The target is the probable ribosomal RNA small subunit methyltransferase A from Archaea.

Target sequence: MLRDELLAIFERYDIHPRKRMSQSFLVDERVIEKEVDYAEVDGKEVLEIGPGVGFLTRALAERAGKVVAVEKDGRLARLLQDSMPESVEVIEADFLKYNVKKAEVIVSNVPYSISSPLLFKIAEMDFERAVLCFQEEFARRMVAKSGSSEYSRLSVMSQLSFEPRILQKVSRGCFFPVPRVDSALVLLKPKGKKVDELSGRLINFIFQHRNRTVRSALVSSSRNLGIEKRELMQLAEQLPFRERRVISLTLEEIMELVGKKELRGKL

Starting nanobody, numbered sequentially like the target: QVQLVESGGGLVRTGGSLRLSCAASGSILSRNLVKWYRQAPGLQREWIATIFTRGLTIYASSVEGRFTGSRENEETVYLYLNNLEPEDTAVYYCEVRDRRTKEDYWGQGTQVTVSS

Predicted complex (target, then binder):
């Protein structure tokens, strides 16, 4: 049913989604209703990022007090202005450049090309709850635990900022055009604690070598740090976990490591 | 209680026209989008049109250019069926999902029969 409506909208607005560009639209009514349920929007102000043709937007508006829908594509923004109820405010803008600091609830079927920058932008916002749809692999990396092959910079940074939780898998068959991979709905709740810029940079550098020991990863980051390898070798002898593989470190251990004055003082 | 009532069906020759109406008391039609469906014997129900609250109407490719949806007033929506063909023979339904109550309402349907 929603697929046929989507195709009619594409024809009317001369929209040509391409698989190569990952322009896929959620067309499964049950998944849409579950996403609204997970977001707990009753009476709330909802920020929707990338509403597309507005199937999720309309479902949100059935329960939310207000929906602010940010859409980059001018044709889609026009469609939304013409088709959405008064409780939906449509803003034609690139969300990554849009100045917003607060929302009660955030909901997005995330354009996969902007998953990381979108996630890091909302980490700087003040909000209560977010339900976001990501590619399944991206979602698994967000929740990965230390020691697993999926444990990455994304795992550490998302878990320092939020409590990410995979709510359910979403089959690729729920989208049109059918994407290459499955998706997942992810719940985010902020921890109220912000990762400072220097810690974020240090985490980025050592996780480029996540299968190496802390000592080796630090020395391998010589160019990024602007410190000679010999000096980094000497510095590493003063650091905790120097013989541990980076991928084995818990969030607490990582924050202890990157918080050391001996390391931060050199930068 | 909300009840949707379709009317305007009947027997018509190929190339003929009909006007279907969907009526409901109160504001349920004016507050919500209205969808039209049809179901031919032995076939699955087919979406054919959506009439948005602000007048935008979108149509399935099978009926675009021949069918026109419009809002008459707060309590009545029309679907004009033009250049009818035997393949248009079906029971036609209107449907509304009430945003306030989350209930789906369907009419009883109105039969359209197109003879050659």
């Amino acid at each position: 049913m929603l697929r046929d409506e989507l195709l009619a909208i594409f024809e009317r607005y001369d929209i040509h989604p391409r698989k190569r560009m990952s322009q896929s639209f959620l067309v499964d009514e049950r998944v849409i209703e579950k996403e609204v349920d997970y977001a707990e929007v009753d009476g709330k102000e909802v920020l929707e990022i990338g509403p597309g043709v507005g199937f999720l937007t309309r479902a949100l508006a059935e329960r939310a007090g207000k929906v602010v829908a940010v859409e980059k594509d001018g044709r889609l923004a026009r469609l939304l202005q013409d088709s959405m109820p008064e409780s939906v405010e449509v803003i034609e803008a690139d969300f990554l450049k849009y100045n917003v600091k607060k929302a009660e609830v955030i909901v997005s079927n995330v354009p996969y090309s902007i998953s990381s920058p979108l996630l890091f932008k909302i980490a700087e916002m003040d909000f209560e709850r977010a339900v976001l749809c990501f590619q399944e692999e991206f979602a698994r990396r967000m929740v990965a635990k230390s020691g697993s092959s999926e444990y990455s910079r994304l795992s550490v940074m998302s878990q320092l900022s939020f409590e990410p939780r995979i709510l359910q898998k979403v089959s690729r068959g729920c989208f049109f055009p059918v994407p290459r991979v499955d998706s997942a709905l992810v719940l985010l709740k902020p921890k109220g604690k912000k990762v400072d810029e220097l810690s974020g940079r240090l985490i980025n550098f050592i996780f480029q070598h996540r299968n190496r020991t802390v000592r080796s990863a630090l020395v391998s980051s010589s160019r990024n740090l602007g410190i000679e390898k010999r000096e980094l070798m000497q510095l590493a002898e003063q650091l905790p976990f120097r013989e541990r593989r980076v991928i084995s470190l818990t969030l607490e251990e990582i924050m202890e490591l990157v918080g050391k004055k001996e390391l931060r003082g050199k930068l | 209680q909300v009840q949707l009532v379709e009317s305007g069906g009947g027997l018509v020759r190929t190339g003929g026209s009909l006007r279907l109406s969907c009526a409901a008391s109160g504001s349920i039609l004016s507050r919500n989008l209205v969808k039209w469906y049809r179901q031919a014997p032995g076939l699955q129900r087919e979406w054919i049109a959506t009439i948005f609250t602000r007048g935008l109407t979108i149509y399935a490719s099978s009926v675009e250019g021949r069918f026109t949806g419009s809002r008459e007033n707060e309590e009545t929506v029309y679907l004009y069926l033009n250049n009818l063909e035997p393949e248009d023979t079906a029971v036609y339904y209107c449907e509304v999902r009430d945003r306030r109550t989350k209930e789906d309402y369907w009419g009883q349907g109105t039969q359209v029969t197109v003879s050659s």

All structures and binding outcomes here are computed predictions, not measurements.

## Design 1: Y59F

The thing to know about Y59F is that it leaves predicted binding about where it starts. This CDR2 residue only grazes the target's A8, with or without its hydroxyl, which suggests that the hydroxyl contributes little. The starting design remains the best so far.

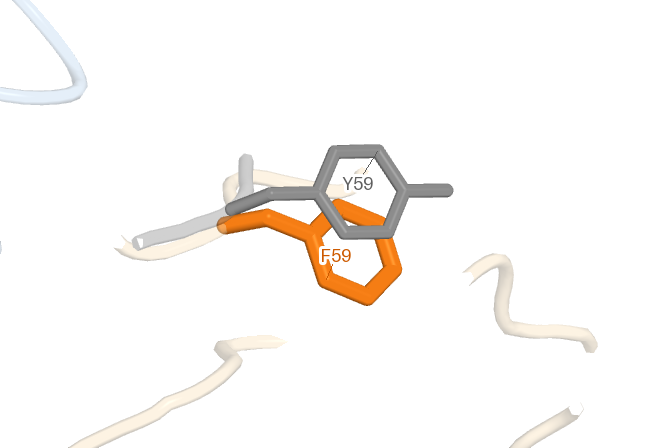
Y59F, with no target residue near enough to draw; the close-ups show old side chains in gray, new ones in orange and target residues in blue. The close-ups each come from a single predicted structure, whose polar contacts are dashed; the discussion ignores those that don't recur across predictions.

## Design 2: L56Y

Swapped into the best design so far, L56Y impairs predicted binding. In CDR2, leucine rests against the target's R12, whereas tyrosine reaches L79, D82 and S83 and hydrogen-bonds to Y13. These local contacts do not explain the decline, but the binder's R97 also loses its salt bridge to the target's E62. L56 stays.

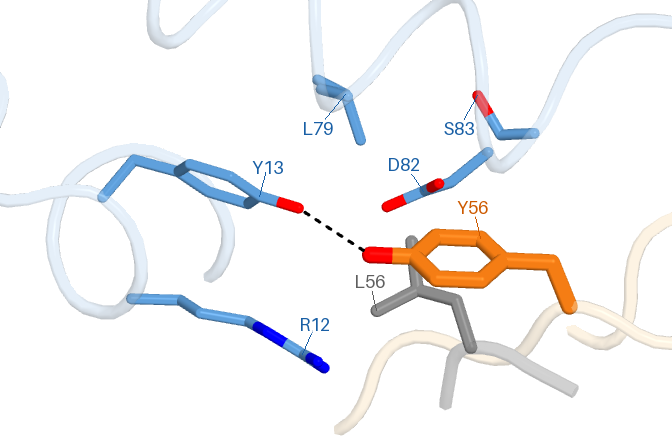
L56Y beside target residues R12, Y13, L79, D82 and S83.

## Design 3: I58Q/R99Y

The I58Q/R99Y variant is predicted to bind far worse and is dropped. The binder's I58, in CDR2, had made a hydrophobic contact with the target's I9. Its R99, in CDR3, had lain against target E62 and P85 and hydrogen-bonded to S87 and the A61 backbone. The variant cannot be placed reliably, and either change could be responsible.

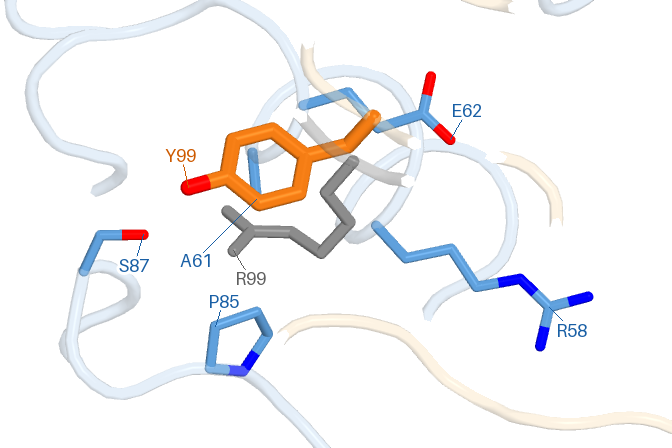
R99Y with target residues R58, A61, E62, P85 and S87.

## Design 4: K102T

With K102T, predicted binding goes up. The CDR3 lysine had touched the target's E62 and R63 and hydrogen-bonded to the E62 backbone; threonine keeps only a contact with E62. Removing a positive charge beside R63 may help, though the contacts alone do not explain the gain. This becomes the best design so far.

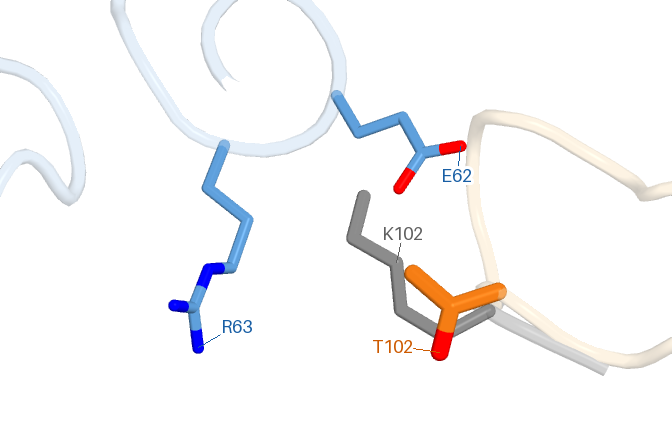
K102T near the target's E62 and R63.

## Design 5: R54S/R97Y

The predicted outcome for R54S/R97Y, against the best design so far, is a loss. In CDR2, R54 had only brushed the target around Q81 and M84, and serine makes no lasting contact. In CDR3, tyrosine gives up R97's salt bridge to target E62 and lies against R58 and P85 as the binder shifts. The lost charge pair is a plausible cause, though untested alone. Neither change is kept.

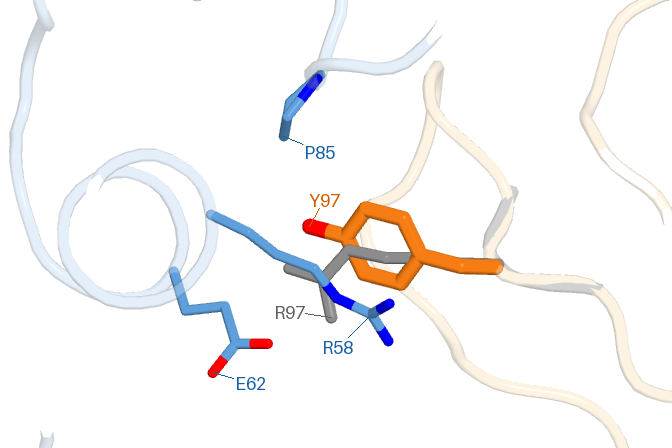
R97Y with target R58, E62 and P85, the old binder laid onto the new pose.

## Design 6: S30K/F52S/R97Y/E103Q

For S30K/F52S/R97Y/E103Q, predicted affinity is sharply down, and no dependable binding mode emerges. The binder's S30 and E103 had no stable target contacts. Suspicion therefore falls on losing the CDR2 ring of F52, which lay against target R58 and S83, and the R97 salt bridge to target E62. The set is discarded.

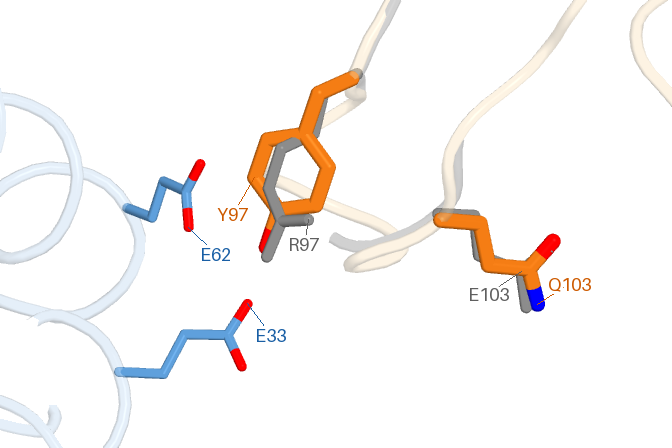
R97Y and E103Q near target E33 and E62, the variant laid onto the earlier design's pose.

## Design 7: L33H/F52S

The thing to know about L33H/F52S is that it greatly weakens the predicted interaction, leaving the binder's position uncertain. L33 in CDR1 and F52 in CDR2 had both leaned on the target's R58. An arginine offers a long stem and flat head for packing, which histidine and little serine may cover poorly. Both changes are rejected.

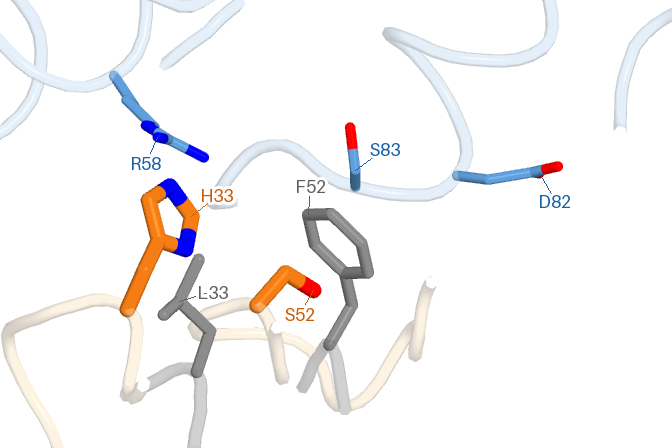
L33H and F52S with target residues R58, D82 and S83.

## Design 8: N32F/L33Q/L56F/T57V

Introduced into the best design so far, N32F/L33Q/L56F/T57V boosts predicted binding, and all four changes carry forward. In CDR1, position 32 still has no stable contact, while Q33 keeps leucine's packing against target R58 and adds a hydrogen bond to it. In CDR2, F56 extends leucine's contacts with target R12 and D82 to L79 and S83. V57 hydrogen-bonds to R12 through its backbone, where threonine had only grazed it.

No single change can take the credit. CDR3 also rearranges: the binder's R97 leaves target E62 for E29 and E33, and its T102 now meets E33.

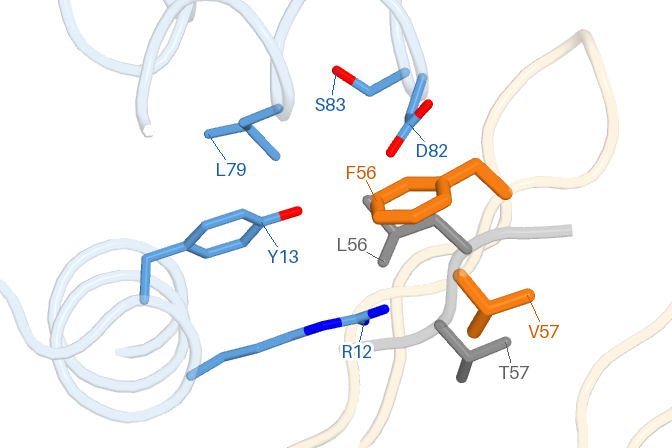
L56F and T57V with target residues R12, Y13, L79, D82 and S83.

## Design 9: F56K

The F56K variant is predicted to bind much more weakly, with no reliable placement, so F56 stays. Its ring had covered the target's R12, L79, D82 and S83. Lysine could in principle pair with D82, but it brings a positive charge near R12 and lacks a broad nonpolar face. Together with the tyrosine result, this suggests a site that prefers a wholly nonpolar side chain.

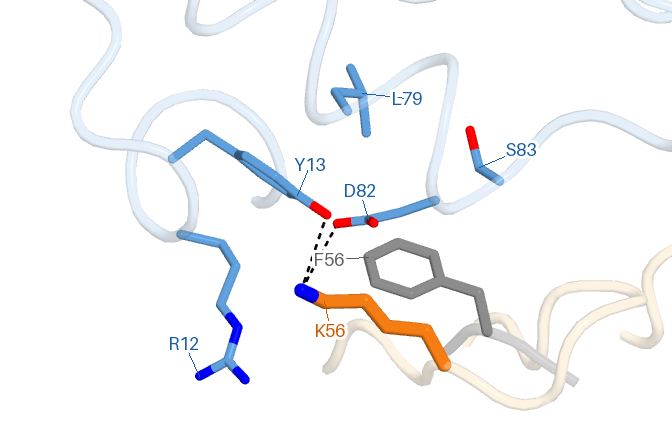
F56K among target residues R12, Y13, L79, D82 and S83.

## Design 10: R97H

With R97H, predicted binding goes down. The arginine forms salt bridges with the target's E29 and E33, while histidine manages only a hydrogen bond to E33. Shorter and mostly neutral, it is probably a poorer match for this acidic patch. R97 is retained.

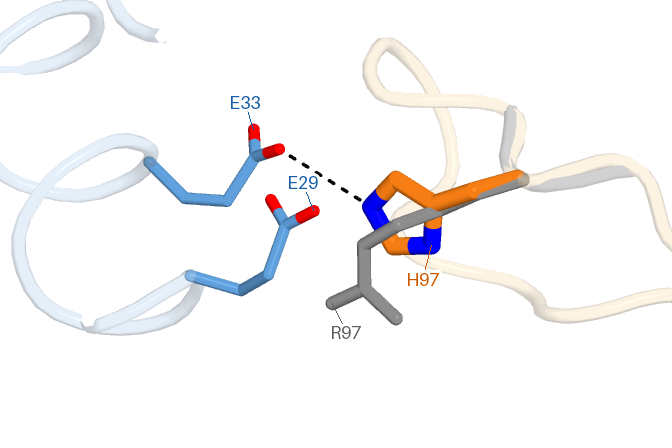
R97H beside the target's E29 and E33.

## Design 11: R54I/D98E/R99L/R100D

The predicted outcome for R54I/D98E/R99L/R100D is a heavy loss, with no trustworthy complex. By now the binder's R54 hydrogen-bonds to the target backbone at Q81 and M84, which an isoleucine side chain cannot do. In CDR3, R99 had formed salt bridges with target E29 and E62, R100 had touched R63, and D98 already sat near the like-charged E62. Making this loop more negative beside an acidic surface probably hurts, though the effects cannot be separated. None is kept.

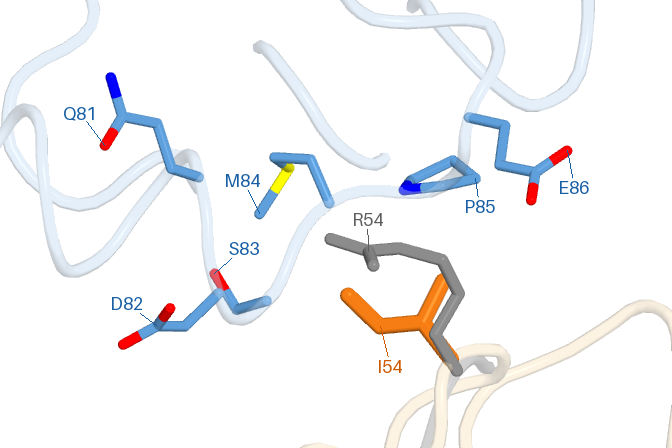
R54I near target residues Q81 to E86, the variant laid onto the earlier design's pose.

## Design 12: F52T

For F52T, predicted affinity falls steeply. Threonine still touches the target's S83 but loses the ring's contact with R58, and the binder's I58 comes away from target R12. This lone change suggests that position 52 needs a large side chain to span R58 and S83, consistent with both designs containing F52S. F52 stays.

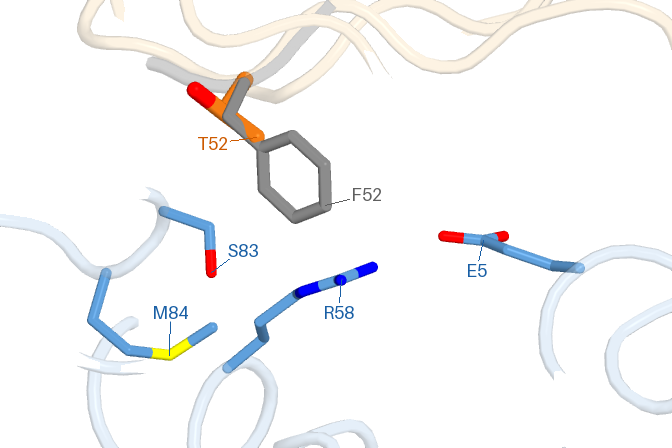
F52T with target residues E5, R58, S83 and M84.

## Design 13: T102K

The thing to know about T102K is that it strengthens the predicted interaction, making a new best design so far. Lysine keeps threonine's contact with target E33 and adds a salt bridge to D37. This reverses the change in design 4, probably because the rearranged CDR3 now brings an acidic partner within reach. A side chain's value depends on where its loop sits.

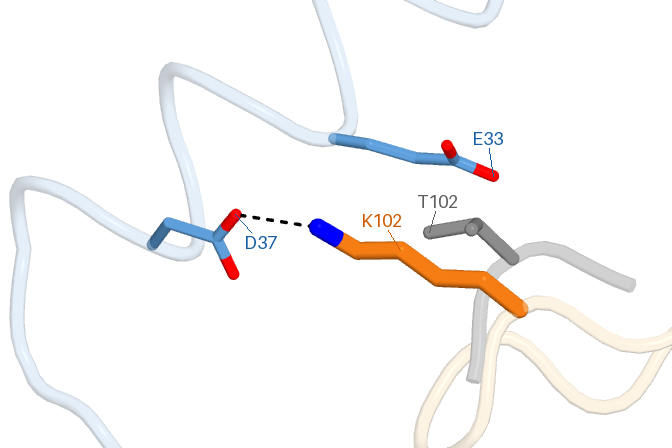
T102K beside the target's E33 and D37.

## Design 14: F52Y/R99Q

Added to the best design so far, F52Y/R99Q improves predicted binding, and both changes are kept. Y52 preserves the ring's contacts with target R58 and S83, reaches M84, and hydrogen-bonds to E5 and R58. Q99 gives up arginine's salt bridges to target E29 and E62, but still lies against A59 and E62, keeps its backbone hydrogen bond to E62, and gains E33. The binder's K35 loses its salt bridge to target E5. The new hydroxyl is an appealing explanation, but neither change is tested alone.

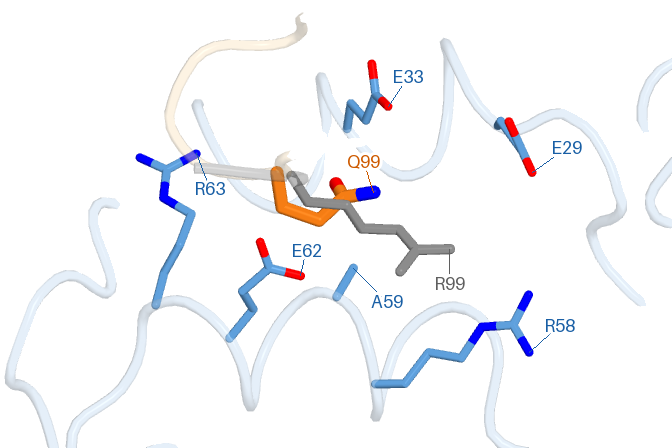
R99Q with target residues E29, E33, R58, A59, E62 and R63.

## Design 15: K35T/T50N/Y59V/R97Y

The K35T/T50N/Y59V/R97Y variant is predicted to bind far worse and is set aside. In CDR1, threonine loses K35's salt bridge to target E29, and Y97 replaces the salt bridge to target E33 with a hydrogen bond. In CDR2, N50 still hydrogen-bonds to target E5 but no longer packs against it, and V59, like tyrosine, only skims A8. The binder shifts, possibly because it has lost charge pairing with the acidic patch.

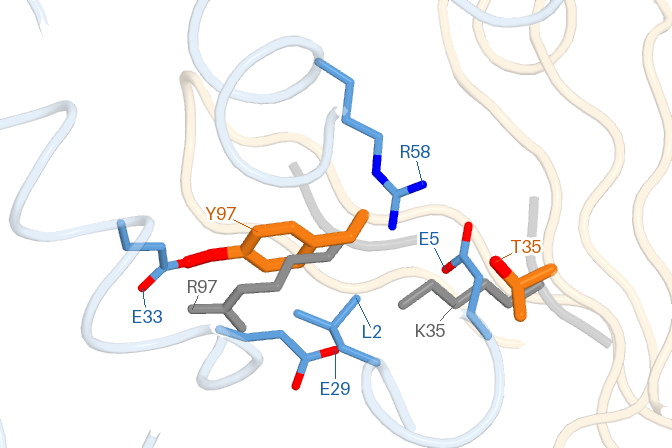
K35T and R97Y with target residues L2, E5, E29, E33 and R58.

## What the predictions favor

The best overall is design 14, predicted to bind far better than the start through a confidently modelled interface. It carries N32F/L33Q/F52Y/L56F/T57V/R99Q.

Final sequence: QVQLVESGGGLVRTGGSLRLSCAASGSILSRFQVKWYRQAPGLQREWIATIYTRGFVIYASSVEGRFTGSRENEETVYLYLNNLEPEDTAVYYCEVRDQRTKEDYWGQGTQVTVSS

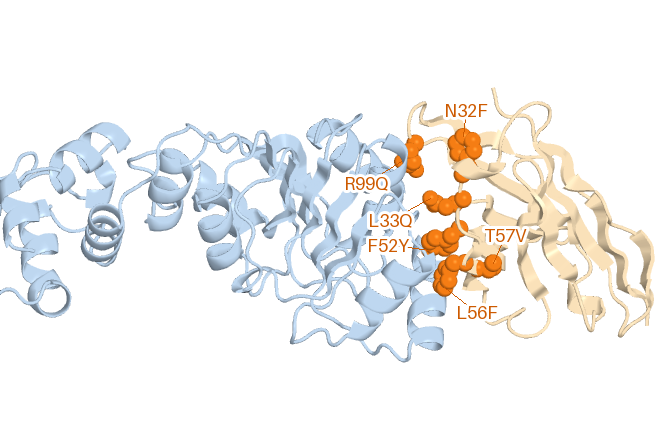
The final complex, with the target pale blue, the binder pale orange and side chains that differ from the start as orange spheres.

The predictions favor an aromatic ring at binder position 52, spanning target R58 and S83, and phenylalanine at 56, covering R12, L79, D82 and S83. The binder's W47 and I58 supply hydrophobic packing along the target helix bearing E5 and A8. Hydrogen bonds surround this core, from binder Q33 to target R58, T50 to E5, Y52 to both, V57's backbone to R12, and R54 to the backbone around Q81 to M84.

The target's acidic E29, E33 and D37 appear to suit long, positive side chains at binder positions 35, 97 and 102, provided the loops put them within reach. Position 99 can be a neutral glutamine, at least alongside Y52, and position 59 appears to matter little. The predictions argue against small residues at 52, lysine or tyrosine at 56, replacing R97 and, less certainly, making CDR3 more acidic.